# Side-chain swaps in a minibinder against an OmpR/PhoB-type domain

The target was an OmpR/PhoB-type domain-containing protein from the Terrabacteria group, and the sequence used may be just one domain of it. The site was mostly helical, with a small nonpolar patch among charged and polar side chains.

Target sequence: MELDPAAREVHKAGKPVELTYKEFELLKLLFSRRGVALTRDEILQAVWDYDYTGETRTVDMHVKALRQKLGEDIITTVRGVGYKMV

Starting 70-residue minibinder: SSELSEKMFDIVLEIQQQNKGEDNLEKLLSLVKEKAAKKLSGYPKKDVKEAFPDGKEYLKDYVETVKRQQ

Here is the predicted structure of the unmutated complex.
């Protein structure tokens, strides 16, 4: 996986992968914080509006979509905590 | 319910993938509801209805993304 934050581009095996706006922001956040497990609330605050009161499971949905598009191993679930990128 | 949510997410992603470039949220939601009625018929309708909002939020993000790219 090749991420270019400035260009808002991501490639898998040299081919561009189309992401939604929030999928890209989530990927960028985890990439910038590699090795650090972020909670769903931290991810919501950083990627969605600070006062977002909607469905917290939308984080899980976006992670599922990223894994489907980029590979199951790009994001690690840290049980009882949240998600990280290694 | 966790199993039901995962199946709903699979349906949402399938519908999005089959309708690339679609910017009509209500059309996408209708397609998800139609497929969910078939694939999730073994679950109580209340439970299916409670699982739907998470997929709706994903589709809103998708539609906004498509509109920004136009």
């Amino acid at each position: 996986m090749e991420l270019d934050p400035a260009a808002r581009e991501v490639h898998k095996a040299g081919k561009p992968v189309e992401l939604t706006y929030k999928e890209f922001e989530l990927l960028k956040l985890l990439f910038s914080r590699r090795g650090v497990a972020l909670t769903r609330d931290e991810i919501l605050q950083a990627v969605w509006d600070y006062d977002y009161t909607g469905e917290t499971r939308t984080v899980d949905m976006h992670v599922k979509a990223l894994r489907q598009k980029l590979g199951e191993d790009i994001i690690t679930t840290v049980r009882g905590v949240g998600y990280k990128m290694v | 319910s966790s199993e039901l949510s995962e199946k709903m997410f699979d349906i949402v992603l399938e519908i999005q993938q089959q309708n690339k470039g679609e910017d009509n949220l209500e059309k996408l939601l209708s397609l998800v509801k139609e497929k969910a009625a078939k694939k999730l018929s073994g679950y109580p309708k209340k439970d299916v209805k409670e699982a739907f909002p998470d997929g709706k939020e994903y589709l809103k993000d998708y539609v906004e993304t498509v509109k920004r790219q136009q």

Binder helix 1 lay against target M61 and K64, while helix 3 ran from target E55 and R57 past H62 to T20 and Y21. All structures were modelled, and every verdict on binding is a prediction from a computed interface score, not a measurement. Each mutant was made from the best design so far and compared with it.

## The central patch around target M61 and H62

The first mutant combined L13M and Y62E. Binder L13 had rested on target M61, K64 and A65, and binder Y62 on target T20. It ranked worse. Methionine kept only target A65, glutamate hardly reached T20, and binder D10 lost its salt bridge to target K64. Thinner packing probably outweighed a new salt bridge between binder K20 and target E18.

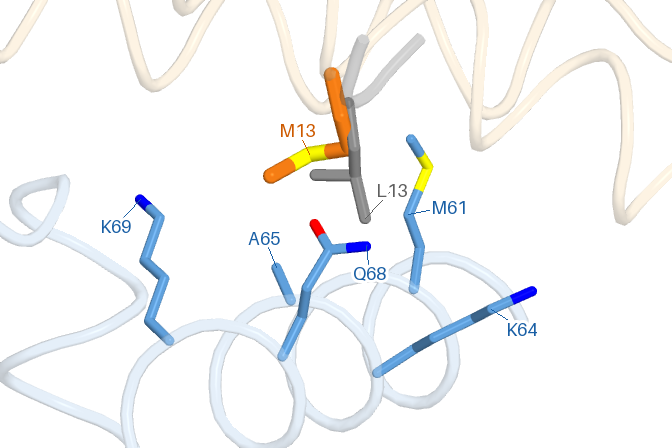
L13M, with the old side chain gray, the new one orange and target M61, K64, A65, Q68 and K69 blue. The close-ups each come from a single predicted structure, whose polar contacts are dashed; the text counts only contacts that most of the models share.

Y58K came with D61N. Binder Y58 had contacted target T20, M61, H62 and A65 and hydrogen-bonded to E23, while binder D61 had hydrogen-bonded to target T20, H62 and the K22 backbone. This pair ranked far worse, and the model could not place the binder reliably. Losing the ring, the carboxylate or both may have undone the central contacts.

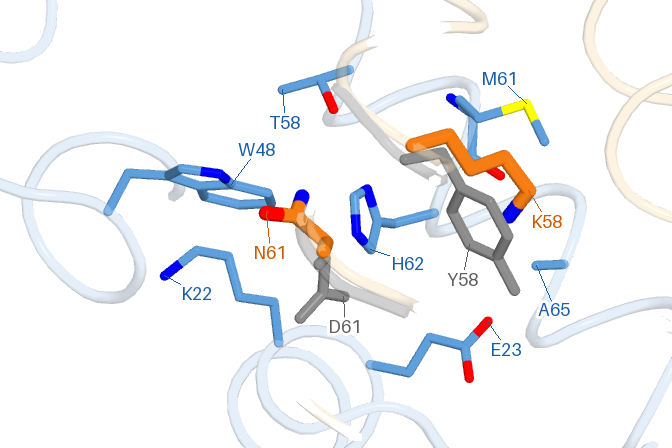
Y58K and D61N laid onto the earlier design's pose, near target K22, E23, M61 and H62.

Next were A36V and P53A. Binder A36, in helix 2, had no lasting target contact, and binder P53 had leaned on target E55. The mutant ranked better and became the best design so far. Neither new residue touched the target steadily, so the contacts did not explain the gain.

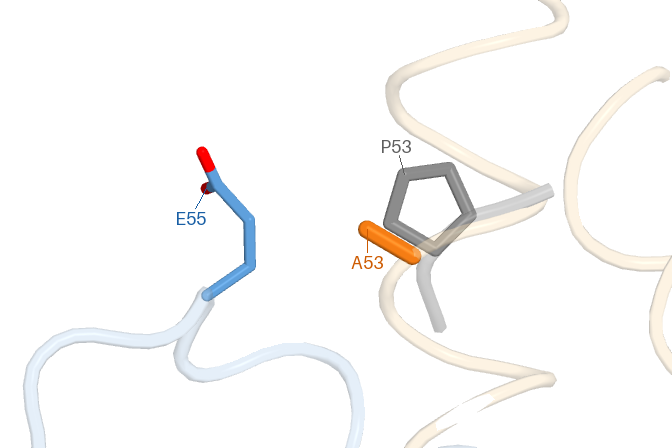
P53A beside target E55.

L13I and D61I changed the binder leucine on target M61, K64 and A65 and the aspartate bonded to target T20, K22 and H62. The result was far inferior by the score, with no dependable binding geometry. An isoleucine side chain cannot accept hydrogen bonds, a plausible cost at position 61, though L13I may have contributed.

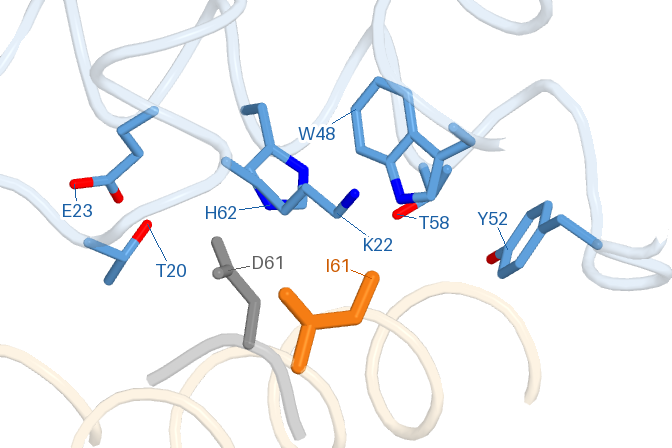
D61I among target T20, K22, E23 and H62.

E6N and D61G replaced the same aspartate along with binder E6, which had formed a salt bridge with target K64. The mutant ranked far worse. Asparagine only grazed that lysine, and glycine made no stable contact. Both helices lost polar attachments, and either loss could have mattered.

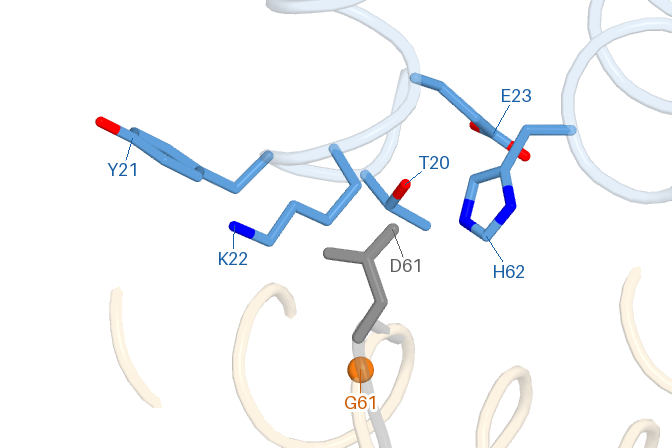
D61G near target T20, K22 and H62.

A51D was paired with Y58V. Binder A51 had no steady partner, whereas Y58 had touched target E23, M61, H62 and A65. By the score this was far inferior, and the binder's placement became uncertain. Valine likely lacked the reach to cover that patch, and it had no hydroxyl for target E23.

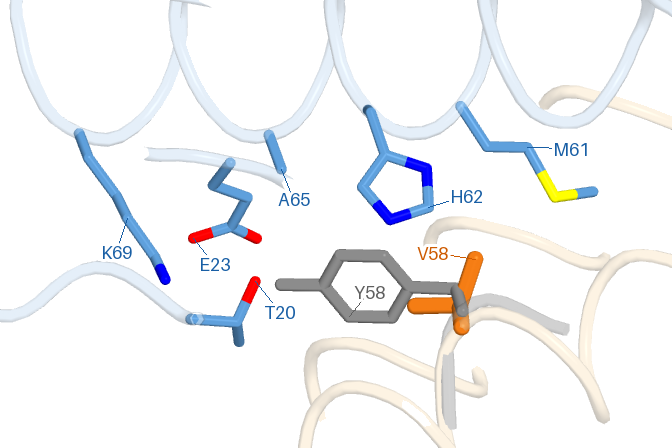
Y58V facing target E23, M61, H62 and A65.

## The flanks near target R57 and A65

A51W and D54A altered the contact-free binder A51 and binder D54, which had touched target E55 and R57 and hydrogen-bonded to the T58 backbone. The mutant ranked better, and both swaps were carried forward. Binder W51 and A54 lay against target R57, the A54 backbone bonded to target T58, and binder E50 gained a salt bridge to target R57. Tryptophan offers arginine a broad, flat surface, and removing an acid near target E55 may have eased repulsion, but neither swap was tested alone.

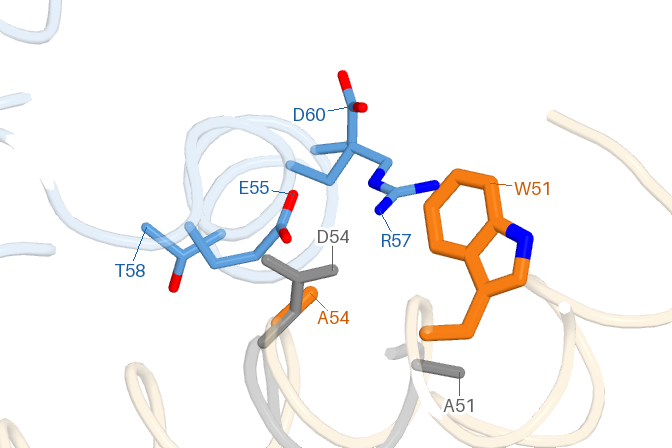
D54A and A51W with target E55, R57, T58 and D60.

L13F and K20R involved the binder leucine on target M61, K64 and A65 and a loop lysine with no regular partner. The ranking was about the same, so neither was kept. Phenylalanine contacted target A65, Q68 and K69, and arginine paired with target E18, but binder D10 lost its bridge to target K64. Gains and losses may have cancelled.

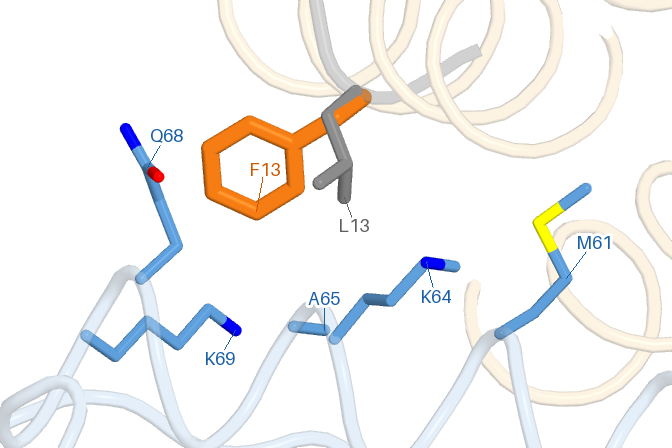
L13F beside target M61, A65, Q68 and K69.

Y58I was tried with T65Y. Binder Y58 had covered the central patch, while T65 had touched target T20 and hydrogen-bonded to the Y21 backbone. The pair ranked far worse and gave no trustworthy model of the complex. Like valine, isoleucine is nonpolar but lacks the ring and hydroxyl that position 58 seemed to need.

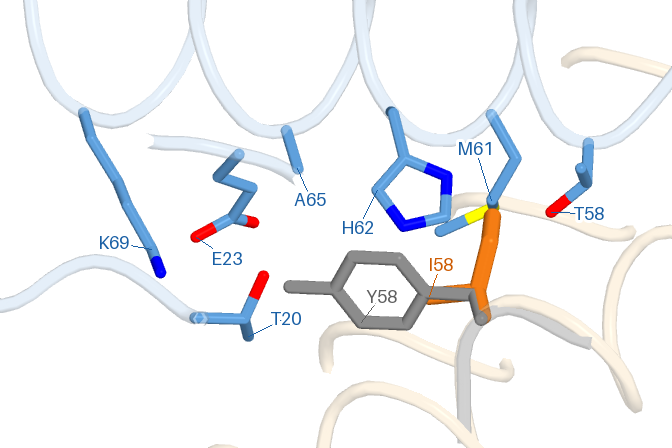
Y58I laid onto the earlier design's pose, near target E23, M61, H62 and A65.

S5A and I15V changed two helix 1 residues that had no persistent target contact in the best design so far. The score hardly moved, and the swaps were dropped. Neither replacement engaged the target, consistent with that neutral result.

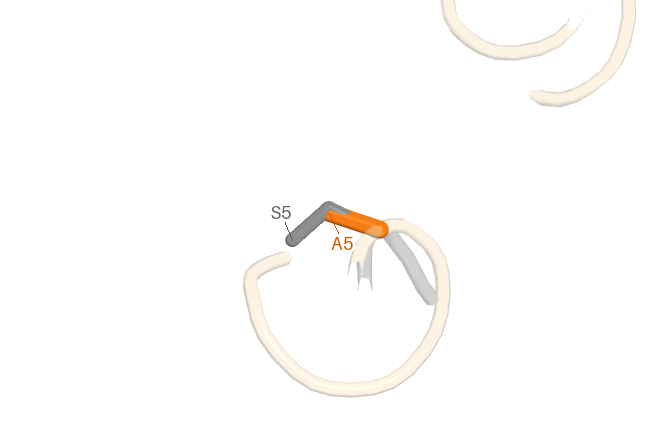
S5A, with no target residue close enough to be drawn.

## The stretch from target Y52 to K64

E50P and E57N removed two binder acids: E50 had formed a salt bridge with target R57, and E57 had hydrogen-bonded to target Y52 and touched T58. This mutant ranked about level and was not adopted. Proline still touched target R57, while asparagine lay against target Y52 and hydrogen-bonded to T58. The new contacts perhaps offset the lost salt bridges of binder E50 and D10.

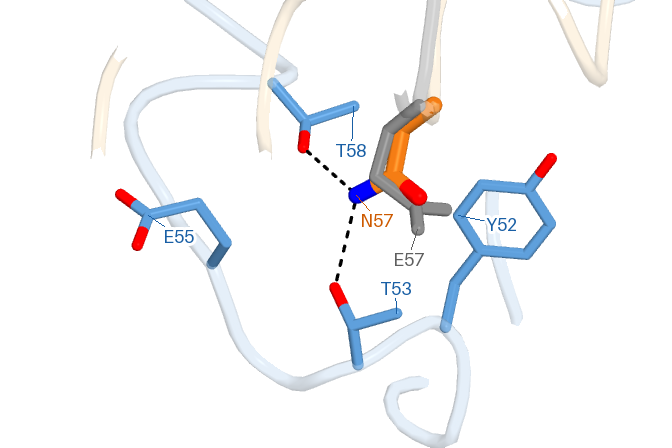
E57N with target Y52, T53, E55 and T58.

F9D and A54E introduced acids where binder F9 had rested on target D60, M61 and K64, and A54 on target R57. The design was far inferior by the score. Aspartate kept target M61 and K64 but not D60, glutamate lacked the backbone bond to target T58, and binder E6 and E50 lost their salt bridges. Negative charge near target D60 and E55 was probably unwelcome.

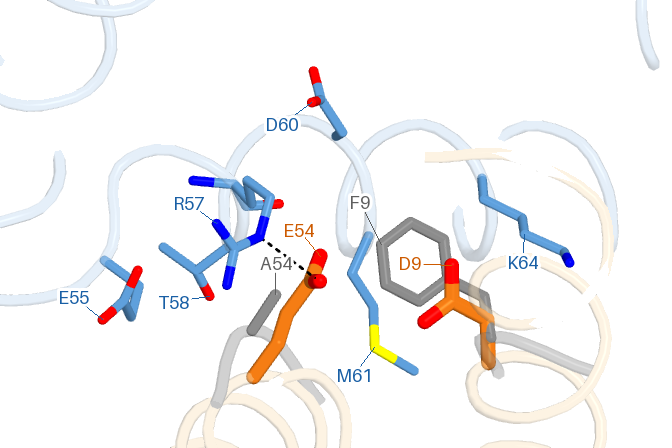
A54E and F9D near target E55, R57, D60, M61 and K64.

D10Y and A54Y put tyrosines in place of the binder aspartate bridging to target K64 and the alanine against target R57. They ranked far worse. Binder Y10 merely brushed target Q68. Binder Y54 added contact with target E55, but E50 lost its hold on target R57. The missing salt bridges, or crowding at position 54, could account for the drop.

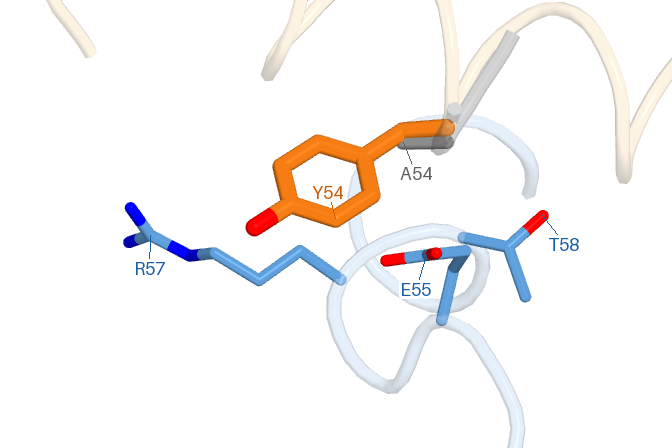
A54Y beside target E55, R57 and T58.

## From target T20 and Y21 across the site

E57D and T65W changed binder residues that had hydrogen-bonded to target Y52 and the Y21 backbone, respectively. The mutant ranked worse. Aspartate kept its bond and added one to the target E55 backbone. Tryptophan spread over target E18, T20 and Y21 without threonine's hydrogen bond, and binder D61 no longer packed against target T20. Extra surface apparently did not repay those losses.

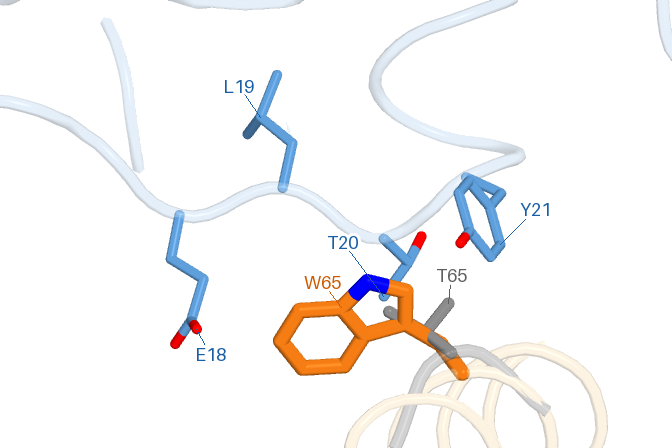
T65W with target E18, L19, T20 and Y21.

In F9Q with A54I, the old phenylalanine had covered target D60, M61 and K64, and the alanine had met target R57 and T58. The score placed this mutant far below the best design so far. Glutamine retained target M61 and K64, while isoleucine touched target E55 and R57 but lost the backbone bond to T58. Binder D61 also lost its hydrogen bond to target T20. Bulk at position 54 may have shifted helix 3, and a polar residue likely covered target M61 poorly.

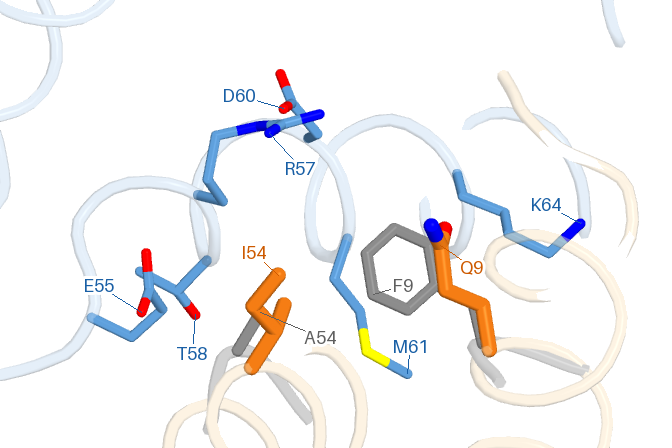
A54I and F9Q near target E55, R57, T58, M61 and K64.

E6R and T65S reversed the binder charge paired with target K64 and trimmed the threonine on target T20 and Y21. Together they ranked far worse. Arginine scarcely met target K64, and although serine preserved threonine's contacts, binder D61 lost its grip on target T20. Repulsion between arginine and lysine was a likely cause, though serine could not be cleared.

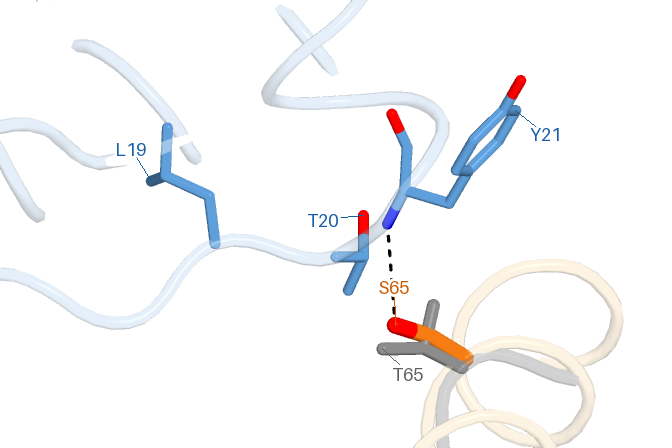
T65S beside target L19, T20 and Y21.

F9R and Y58I replaced two binder rings that had shared target M61, with F9 also on target D60 and K64, and Y58 on target E23, H62 and A65. The mutant was far inferior by the score, and no reliable bound arrangement emerged. Stripping both rings from the patch while adding positive charge near target K64 plausibly explained it.

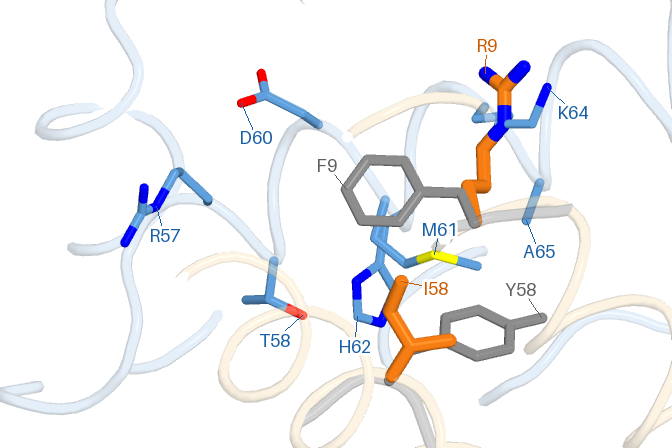
Y58I and F9R laid onto the earlier design's pose, near target D60, M61, H62 and K64.

## The whole interface

The overall best design carried A36V, A51W, P53A and D54A. It ranked far better than the start, and its interface was predicted with confidence.

Final sequence: SSELSEKMFDIVLEIQQQNKGEDNLEKLLSLVKEKVAKKLSGYPKKDVKEWFAAGKEYLKDYVETVKRQQ

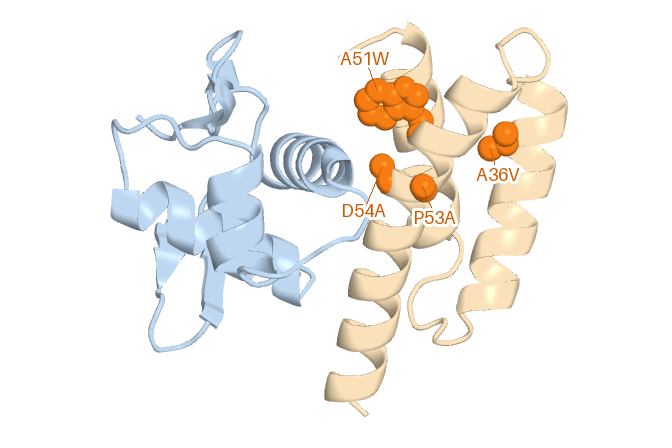
The final complex, with the target pale blue, the binder pale orange and side chains that differ from the start as orange spheres.

The predictions favored a tyrosine at binder position 58, covering target M61, H62 and A65 and bonding to E23, and an aspartate at 61 for target T20, K22 and H62. Every mutant that changed either ranked far worse, although swaps always came in pairs, so individual roles remain inferences.

On helix 1, they favored nonpolar F9 and L13 over target M61, with phenylalanine apparently tolerated at 13, and acids at 6 and 10 facing target K64. On helix 3, they favored tryptophan at 51 together with alanine at 54 against target R57, and threonine at 65 by target T20 and Y21. Positions 50 and 57 looked more forgiving. The things to avoid, by these predictions, were polar or charged residues at 9, positive charge facing target K64, acidic or bulky residues at 54, large rings at 65, and the loss of binder Y58 or D61.